Sequence changes in a minibinder directed at a DinB family protein

The target was a DinB family protein from Chitinophagaceae, with the sequence: MKITQLIAAHLQEAFEGNNWSDVNVKDTLDGITFRQATHVTNASPNTIAALLYHMTFYNKAIKQRLQGIEPEISAANGFDLQPITSEHDWVQLKKNAFDTVNELASAIRDFPDERLPEESPVGKGSFYKKLQGVIEHNYYHLGQIVILKNLIKKSQVD

The starting design was a minibinder of 91 residues: HYQPSPQEDAEQIAYARQVLTKMARELGVGEDEVDRLVGLMQQDTPEAHEALLARVQELIPKLKNSEIIRLGYRLAQIIAIRKVDAEAARQ

The two are predicted to dock like this:
């Protein structure tokens, strides 16, 4: 069994299926409307939509690094989501998020296990460290999305 | 069916004013431009919200501070939703 297969499966569990956190992106976003996804709360300067976009930005960046392409990371740092003003816009953002993580998972599965300890060309740290980092990054922001969802749901009840 | 409270609306407006001021300061724009932008924010028409959104989006690419850039995009989202809400209220 390849280590990269285990890493890819671990990443995909954050988005769909069972994992140790008992939360995934698909189930968390189920039933969230574009108005809820774009609502700004007192808890964070970020919305659910902005966080999903930011996660997608870095999933794409890591995929590019595995393919030998240096990603462009501007001063916006993946927070340059254009306004979401319809359910269609929101559906497209979600589709792009899932397409991107699955493309990253495929790139991880194709990456040679032997290269995991190698220092990546751009940063300090191994490819293995960067891949674990992207999984951590997705779970960190998923946790923020869960909190925002709970706050938004409580506001509607109250 | 989500509807924010009047306090949440007031906080979003105050936040928007703060972000507009930071953006204008970073770009060196005068207080008359800031006053105009705040005035558009306070108007309750889709046309005013559209004009403000267009201006904010024009300014964001000129910023260099990552925190202000992020806040600018958040402001653009708030303004865009206010435009949608104002249009819905007219119908």
């Amino acid at each position: 069994m390849k280590i990269t297969q285990l890493i890819a499966a671990h990443l995909q569990e954050a988005f769909e299926g069972n994992n140790w956190s008992d939360v995934n992106v698909k189930d968390t976003l189920d039933g969230i409307t574009f108005r809820q996804a774009t609502h700004v709360t007192n808890a964070s300067p970020n919305t659910i939509a902005a966080l999903l976009y930011h996660m997608t930005f870095y999933n794409k960046a890591i995929k590019q690094r595995l393919q030998g392409i240096e990603p462009e990371i501007s001063a916006a740092n993946g927070f340059d989501l254009q306004p979401i003003t319809s359910e269609h816009d929101w559906v497209q953002l979600k589709k792009n998020a899932f397409d991107t993580v699955n493309e990253l998972a495929s790139a991880i599965r194709d990456f040679p296990d032997e290269r995991l300890p190698e220092e990546s060309p751009v940063g300090k740290g191994s490819f293995y460290k960067k891949l674990q980092g992207v999984i951590e990054h997705n779970y960190y922001h998923l946790g923020q999305i869960v909190i925002l969802k709970n706050l938004i749901k409580k506001s509607q009840v109250d | 069916h989500y509807q924010p409270s009047p306090q949440e609306d007031a906080e979003q407006i105050a936040y928007a004013r703060q972000v507009l001021t930071k953006m204008a300061r970073e770009l060196g724009v005068g207080e008359d431009e800031v006053d105009r932008l705040v005035g558009l924010m306070q108007q309750d028409t889709p046309e005013a919200h559209e004009a403000l959104l267009a201006r904010v989006q024009e300014l964001i690419p000129k910023l260099k501070n990552s925190e202000i850039i992020r806040l600018g995009y958040r402001l653009a989202q708030i303004i865009a939703i206010r435009k949608v809400d104002a249009e819905a209220a007219r119908q």

All structures and outcomes described here were predicted by a model, and none was measured experimentally.

The first variant changed binder glutamine 77, in helix 4, to asparagine. Gln77 had rested against the target's Thr38 and Pro83 and hydrogen-bonded to the backbone of its Ile84. In the prediction, the variant came out far behind the starting design, which remained the baseline. The binder could no longer be placed reliably on the target. Asparagine carries the same amide on a chain one carbon shorter, so reach may have been limiting in this setting.

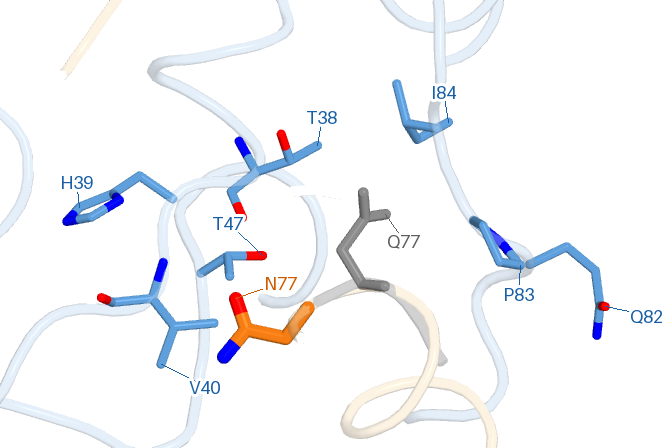
Glutamine 77 (gray) to asparagine (orange), with the variant laid onto the earlier pose and target residues in blue, including Thr38, Pro83 and Ile84. The close-ups each come from a single predicted structure, whose polar contacts are dashed; a bond that most other predictions lack is treated as absent in the text.

On the same helix, arginine 74 was changed to lysine. Arg74 had lain against the target's Val40 and Pro45, with a hydrogen bond to the Pro45 backbone. This variant fell far behind the baseline and yielded no dependable binding geometry. Since lysine kept the positive charge, charge alone was probably not enough at this position.

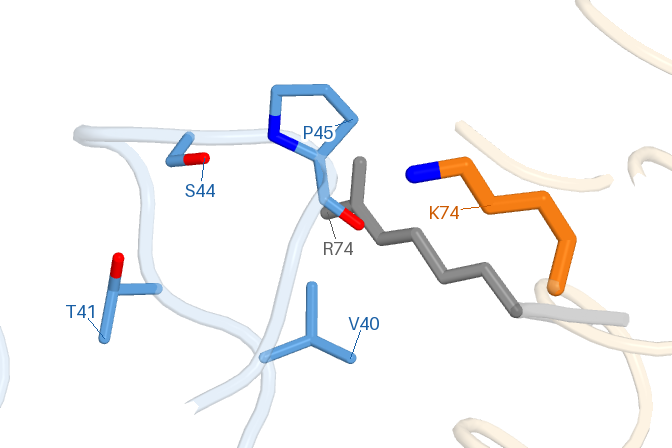
Arginine 74 to lysine, laid onto the earlier pose beside target Val40, Thr41, Ser44 and Pro45.

Arginine 74, with its contacts to target Val40 and Pro45, was next changed to asparagine. The prediction put this variant far behind, and its position on the target was uncertain. Asparagine can donate hydrogen bonds, but it may have been too short to reach the target loop.

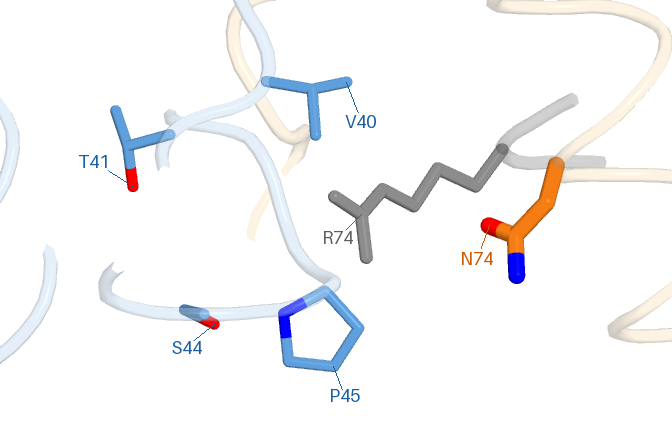
Arginine 74 to asparagine, laid onto the earlier pose near target Val40 and Pro45.

Changing arginine 74 to tryptophan put a large aromatic ring where the arginine had met the same target loop. It too came out far behind, without a well-defined complex. The failure of charge, polarity and bulk in turn suggested that the starting design relied on arginine's combination of a long, flexible chain and a hydrogen-bonding guanidinium group.

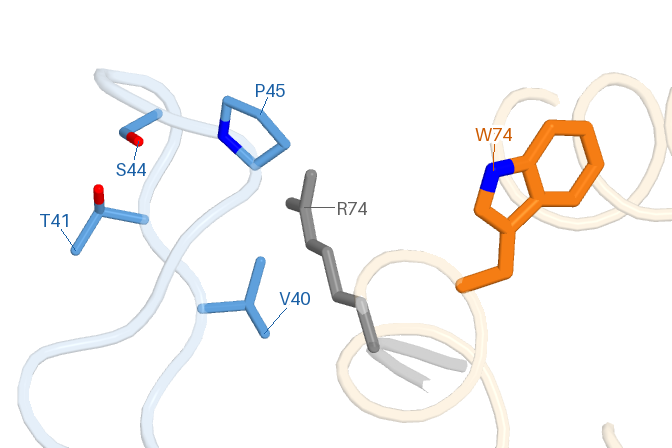
Arginine 74 to tryptophan, superimposed on the earlier pose with target Val40 and Pro45.

Alanine 80, which sat in helix 4 against the target's Pro83, was changed to leucine. The result was far behind the baseline. Leu80 touched both Pro83 and Thr85 of the target, but the binder shifted, and its Tyr2, Glu11 and Val84 lost their respective contacts with target Gln156, Asn42 and Thr85. A small side chain probably allowed a close approach that leucine obstructed.

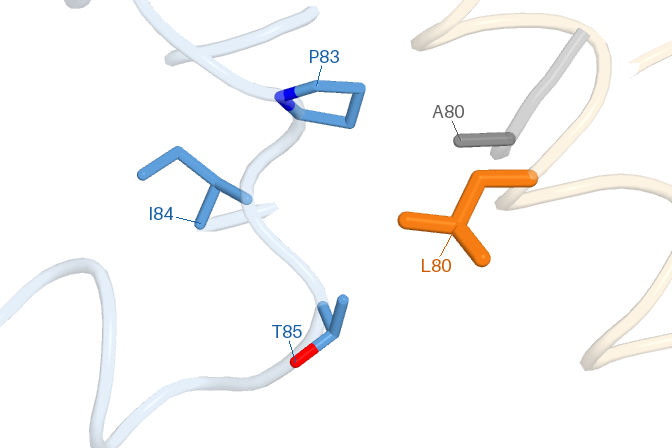
Alanine 80 to leucine, with target Pro83, Ile84 and Thr85.

Another variant changed isoleucine 78 to valine, trimming a helix 4 side chain that had leaned on the target's Val40. It came out far behind in the prediction, and no trustworthy arrangement of the two chains emerged. Removing even one carbon may have loosened a hydrophobic contact that helped to locate the helix.

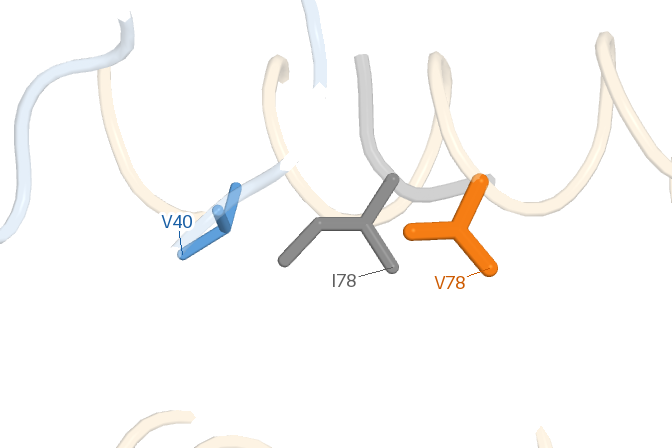
Isoleucine 78 to valine, laid onto the earlier pose beside target Val40.

Leucine 71 in helix 4, which only grazed the target's Pro45, was changed to glutamine. This variant came out ahead and became the baseline. Gln71 itself made no persistent contact with the target. Elsewhere, binder Ser66 gained a hydrogen bond to the backbone of target Ala75, while binder Glu11 lost its bond to target Asn42. A polar residue may have suited a position with so little interface packing, although the contacts did not clearly explain the gain.

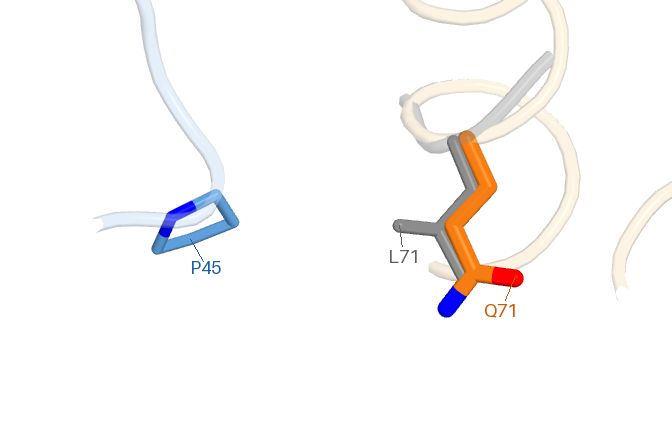
Leucine 71 to glutamine, with target Pro45.

With Gln71 in place, tyrosine 73 was changed to arginine. The tyrosine had extended from helix 4 onto the target's Phe79 and Asp80. The prediction left the variant far behind. Arg73 still touched Asp80, though without a salt bridge, and no longer met Phe79. Binder Gln57 gained a hydrogen bond to target Gln82, and binder Ser66 lost its bond to target Ala75. This patch appeared to suit an aromatic ring better than a complementary charge.

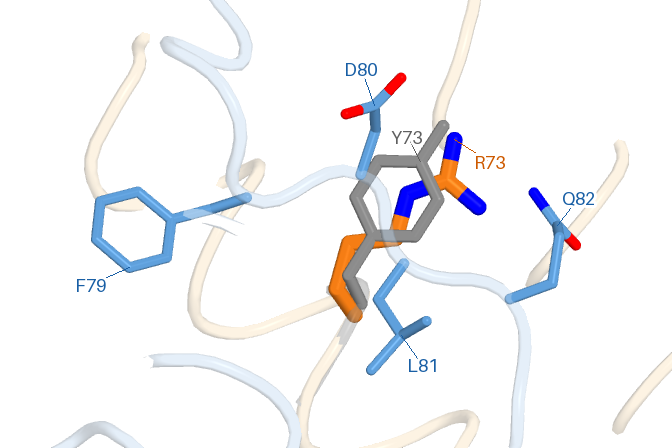
Tyrosine 73 to arginine, with target Phe79, Asp80, Leu81 and Gln82.

At the binder's N terminus, histidine 1 was changed to glutamate. His1 had made only glancing contact with the target's Arg35. The variant came out about level with the baseline and was not retained. Glu1 found no lasting partner, perhaps because the chain end was too mobile to hold a salt bridge.

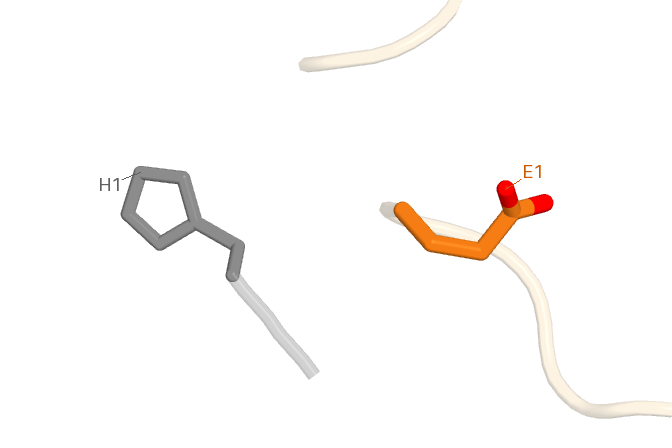
Histidine 1 to glutamate, with the old binder laid onto the new pose and no target residue near enough to draw.

Glutamine 77 was then changed to phenylalanine. In this baseline, Gln77 fitted against the target's Thr38, Pro83 and Ile84 and hydrogen-bonded to the Ile84 backbone. The variant landed far behind, with no reliable placement on the target. Phenylalanine could not supply that hydrogen bond, and its ring may also have crowded the site.

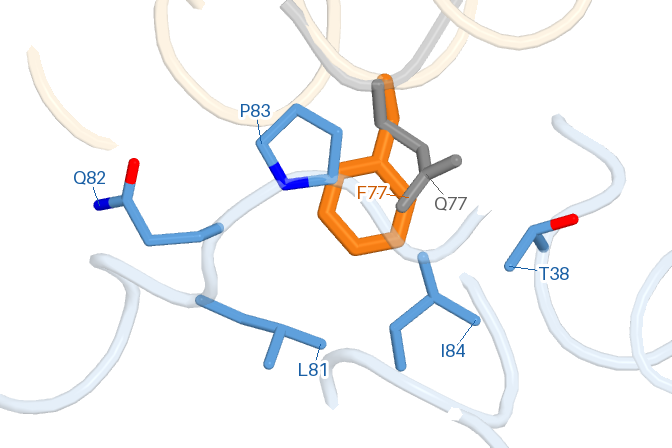
Glutamine 77 to phenylalanine, among target Thr38, Leu81, Gln82, Pro83 and Ile84.

The change of glutamine 77 to asparagine recurred, now alongside Gln71, again replacing the amide that met target Thr38, Pro83 and Ile84. It came out ahead in the prediction and was carried forward. Asn77 kept all those contacts, including the backbone hydrogen bond. Binder Tyr15 and Glu67 gained contacts with target Val40 and Pro45, respectively, binder Arg74 exchanged target Val40 for Thr47, and binder Ser66 lost its bond to target Ala75. The shorter amide may have let the helix settle into a slightly different seat. Only Gln71 distinguished this sequence from the first variant, so the predicted effect of asparagine depended on the residue at position 71, for reasons the contacts did not reveal.

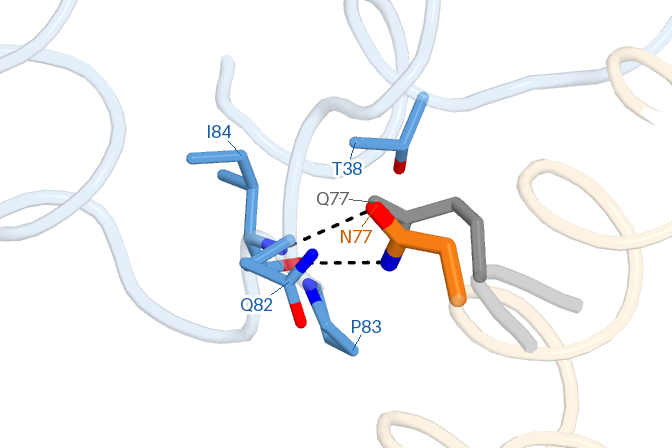
Glutamine 77 to asparagine, with target Thr38, Gln82, Pro83 and Ile84.

Arginine 70, lying in helix 4 against the target's Phe79, was changed to glutamine. The variant came out behind the new baseline. Gln70 still met Phe79, but the contacts of binder Tyr15, Glu67 and Arg74 with target Val40, Pro45 and Thr47 disappeared. Instead, binder Ser66 touched and hydrogen-bonded to target Ala75, and Arg74 lay against target Pro45. Arginine's length or charge may therefore have helped maintain the seating adopted with Asn77.

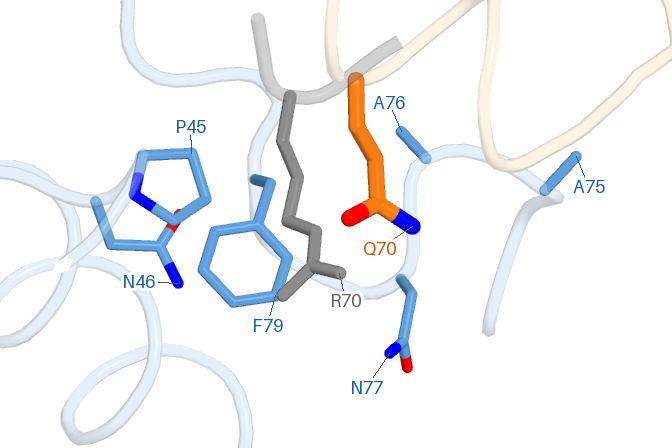
Arginine 70 to glutamine, with target residues including Pro45, Ala75 and Phe79.

Further along helix 4, valine 84 was changed to threonine. Val84 had only brushed the target's Thr85. The prediction scarcely separated this variant from the baseline, and valine stayed. Thr84 made the same marginal contact, as might be expected of a similarly shaped residue at the interface edge.

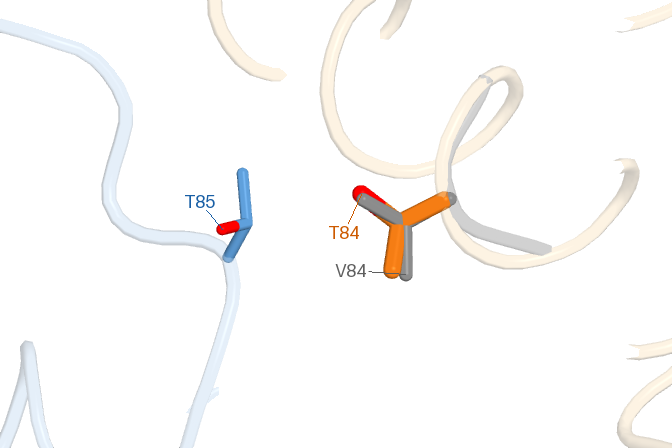
Valine 84 to threonine, beside target Thr85.

Valine 29, in a binder loop with no sustained target contact, was changed to leucine. It came out roughly even and was not kept. Leu29 did not engage the target either. Binder Glu67 lost its contact with target Pro45, which suggested that this contact alone mattered little.

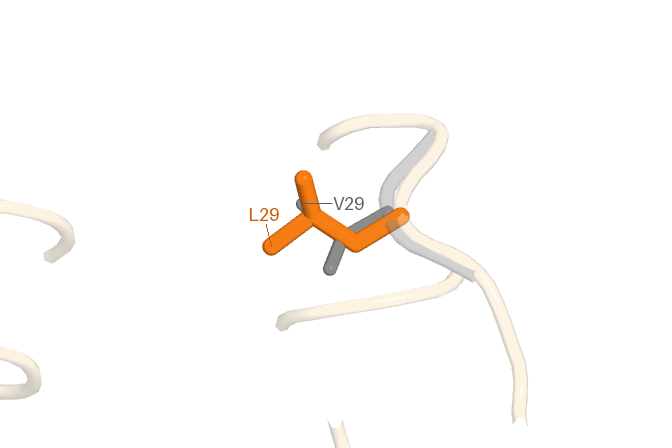
Valine 29 to leucine, with no target residue close enough to show.

Alanine 76 in helix 4, which lightly touched the target's Pro83, was changed to arginine. This variant fell far behind in the prediction. Arg76 lay against target Gln82, and both it and binder Asn77 hydrogen-bonded to the backbone of target Leu81. However, binder Arg74 left target Thr47 to touch and hydrogen-bond to Pro45, while binder Tyr15 and Glu67 lost target Val40 and Pro45. The rearrangement resembled that seen with Gln70, suggesting that the long side chain won local bonds at the expense of the overall fit.

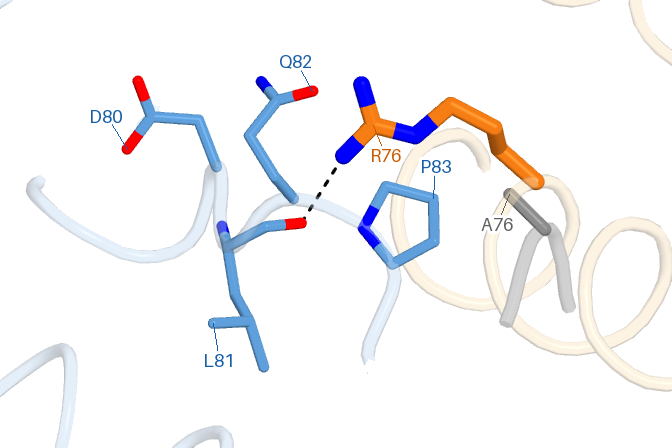
Alanine 76 to arginine, with target Asp80, Leu81, Gln82 and Pro83.

In the binder's N-terminal loop, tyrosine 2 was changed to phenylalanine. Tyr2 had rested on the target's Arg35. The variant came out neither clearly ahead nor behind, leaving the baseline unchanged. Phe2 preserved the contact, so the hydroxyl group was probably dispensable.

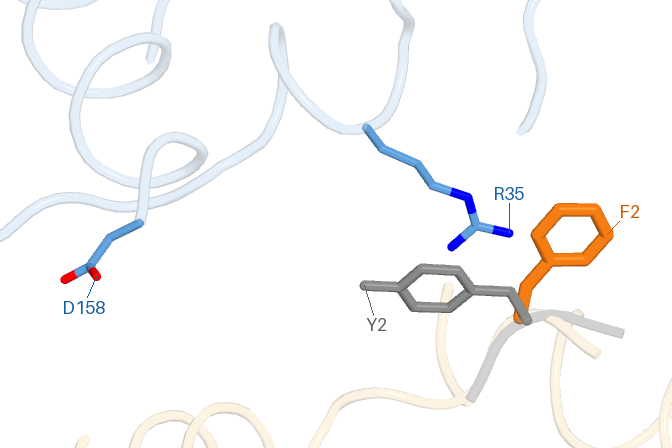
Tyrosine 2 to phenylalanine, with target Arg35 and Asp158.

Glutamate 50, in binder helix 3 and without a stable partner on the target, was changed to glutamine. The prediction was essentially unchanged, and glutamate was retained. Gln50 likewise made no consistent contact, and the charge here seemed to have little bearing on the interface.

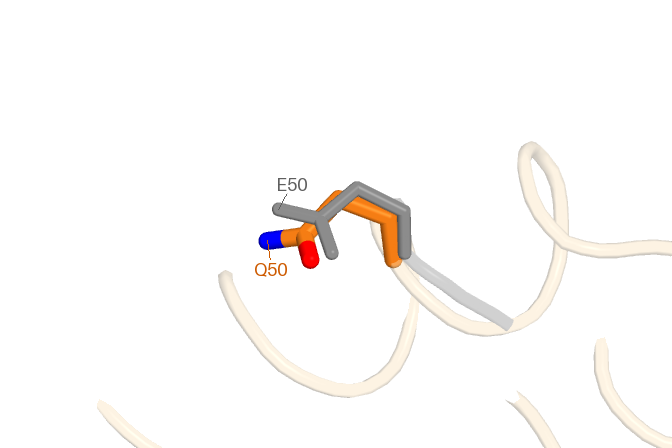
Glutamate 50 to glutamine, with no target residue within drawing distance.

The best design combined leucine 71 to glutamine with glutamine 77 to asparagine. It came out far ahead of the starting design, with a confidently predicted interface, and had the sequence: HYQPSPQEDAEQIAYARQVLTKMARELGVGEDEVDRLVGLMQQDTPEAHEALLARVQELIPKLKNSEIIRQGYRLANIIAIRKVDAEAARQ

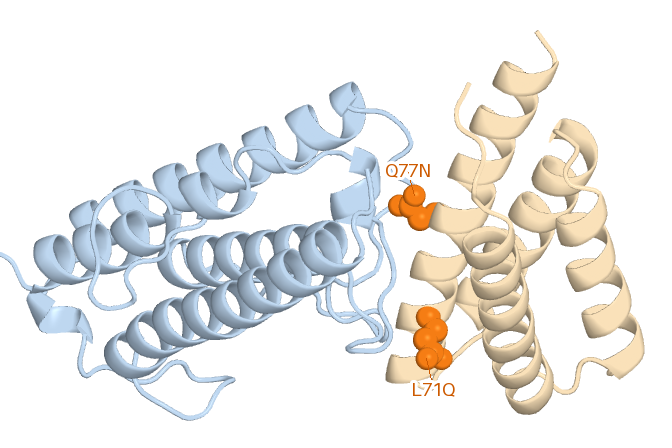
The whole final complex, with the target in pale blue, the binder in pale orange and the changed side chains, Gln71 and Asn77, as orange spheres.

The predictions favored an interface carried mainly by binder helix 4. At one end, Ile69 covered target Ala75 and Ala76, Arg70 met target Phe79, and Tyr73 met target Asp80. In the middle, Arg74 lay against target Thr47 and Ala50 and hydrogen-bonded to the Phe79 backbone, while Asn77 bonded to the backbone of target Ile84. At the other end, Ala80 touched target Pro83, Ile81 covered target Phe34 and Thr85, and Asp85 formed a salt bridge with target Arg35. Binder positions 69, 81 and 85 were never varied, so their importance rested on modelled contacts alone.

Among the binder positions tested, the predictions favored arginine at 70 and 74, an aromatic ring at 73, isoleucine at 78 and small residues at 76 and 80. They favored glutamine over leucine at 71 and an amide at 77, with asparagine preferred only once Gln71 was present. That dependence left some doubt about positions 74, 78 and 80, which were varied only in the starting design. Changes at peripheral positions 1, 2, 29, 50 and 84 made little difference. The predictions disfavored replacing Arg74 or Tyr73 and adding bulk opposite the target loop around Pro83, even when the larger side chain made new contacts of its own.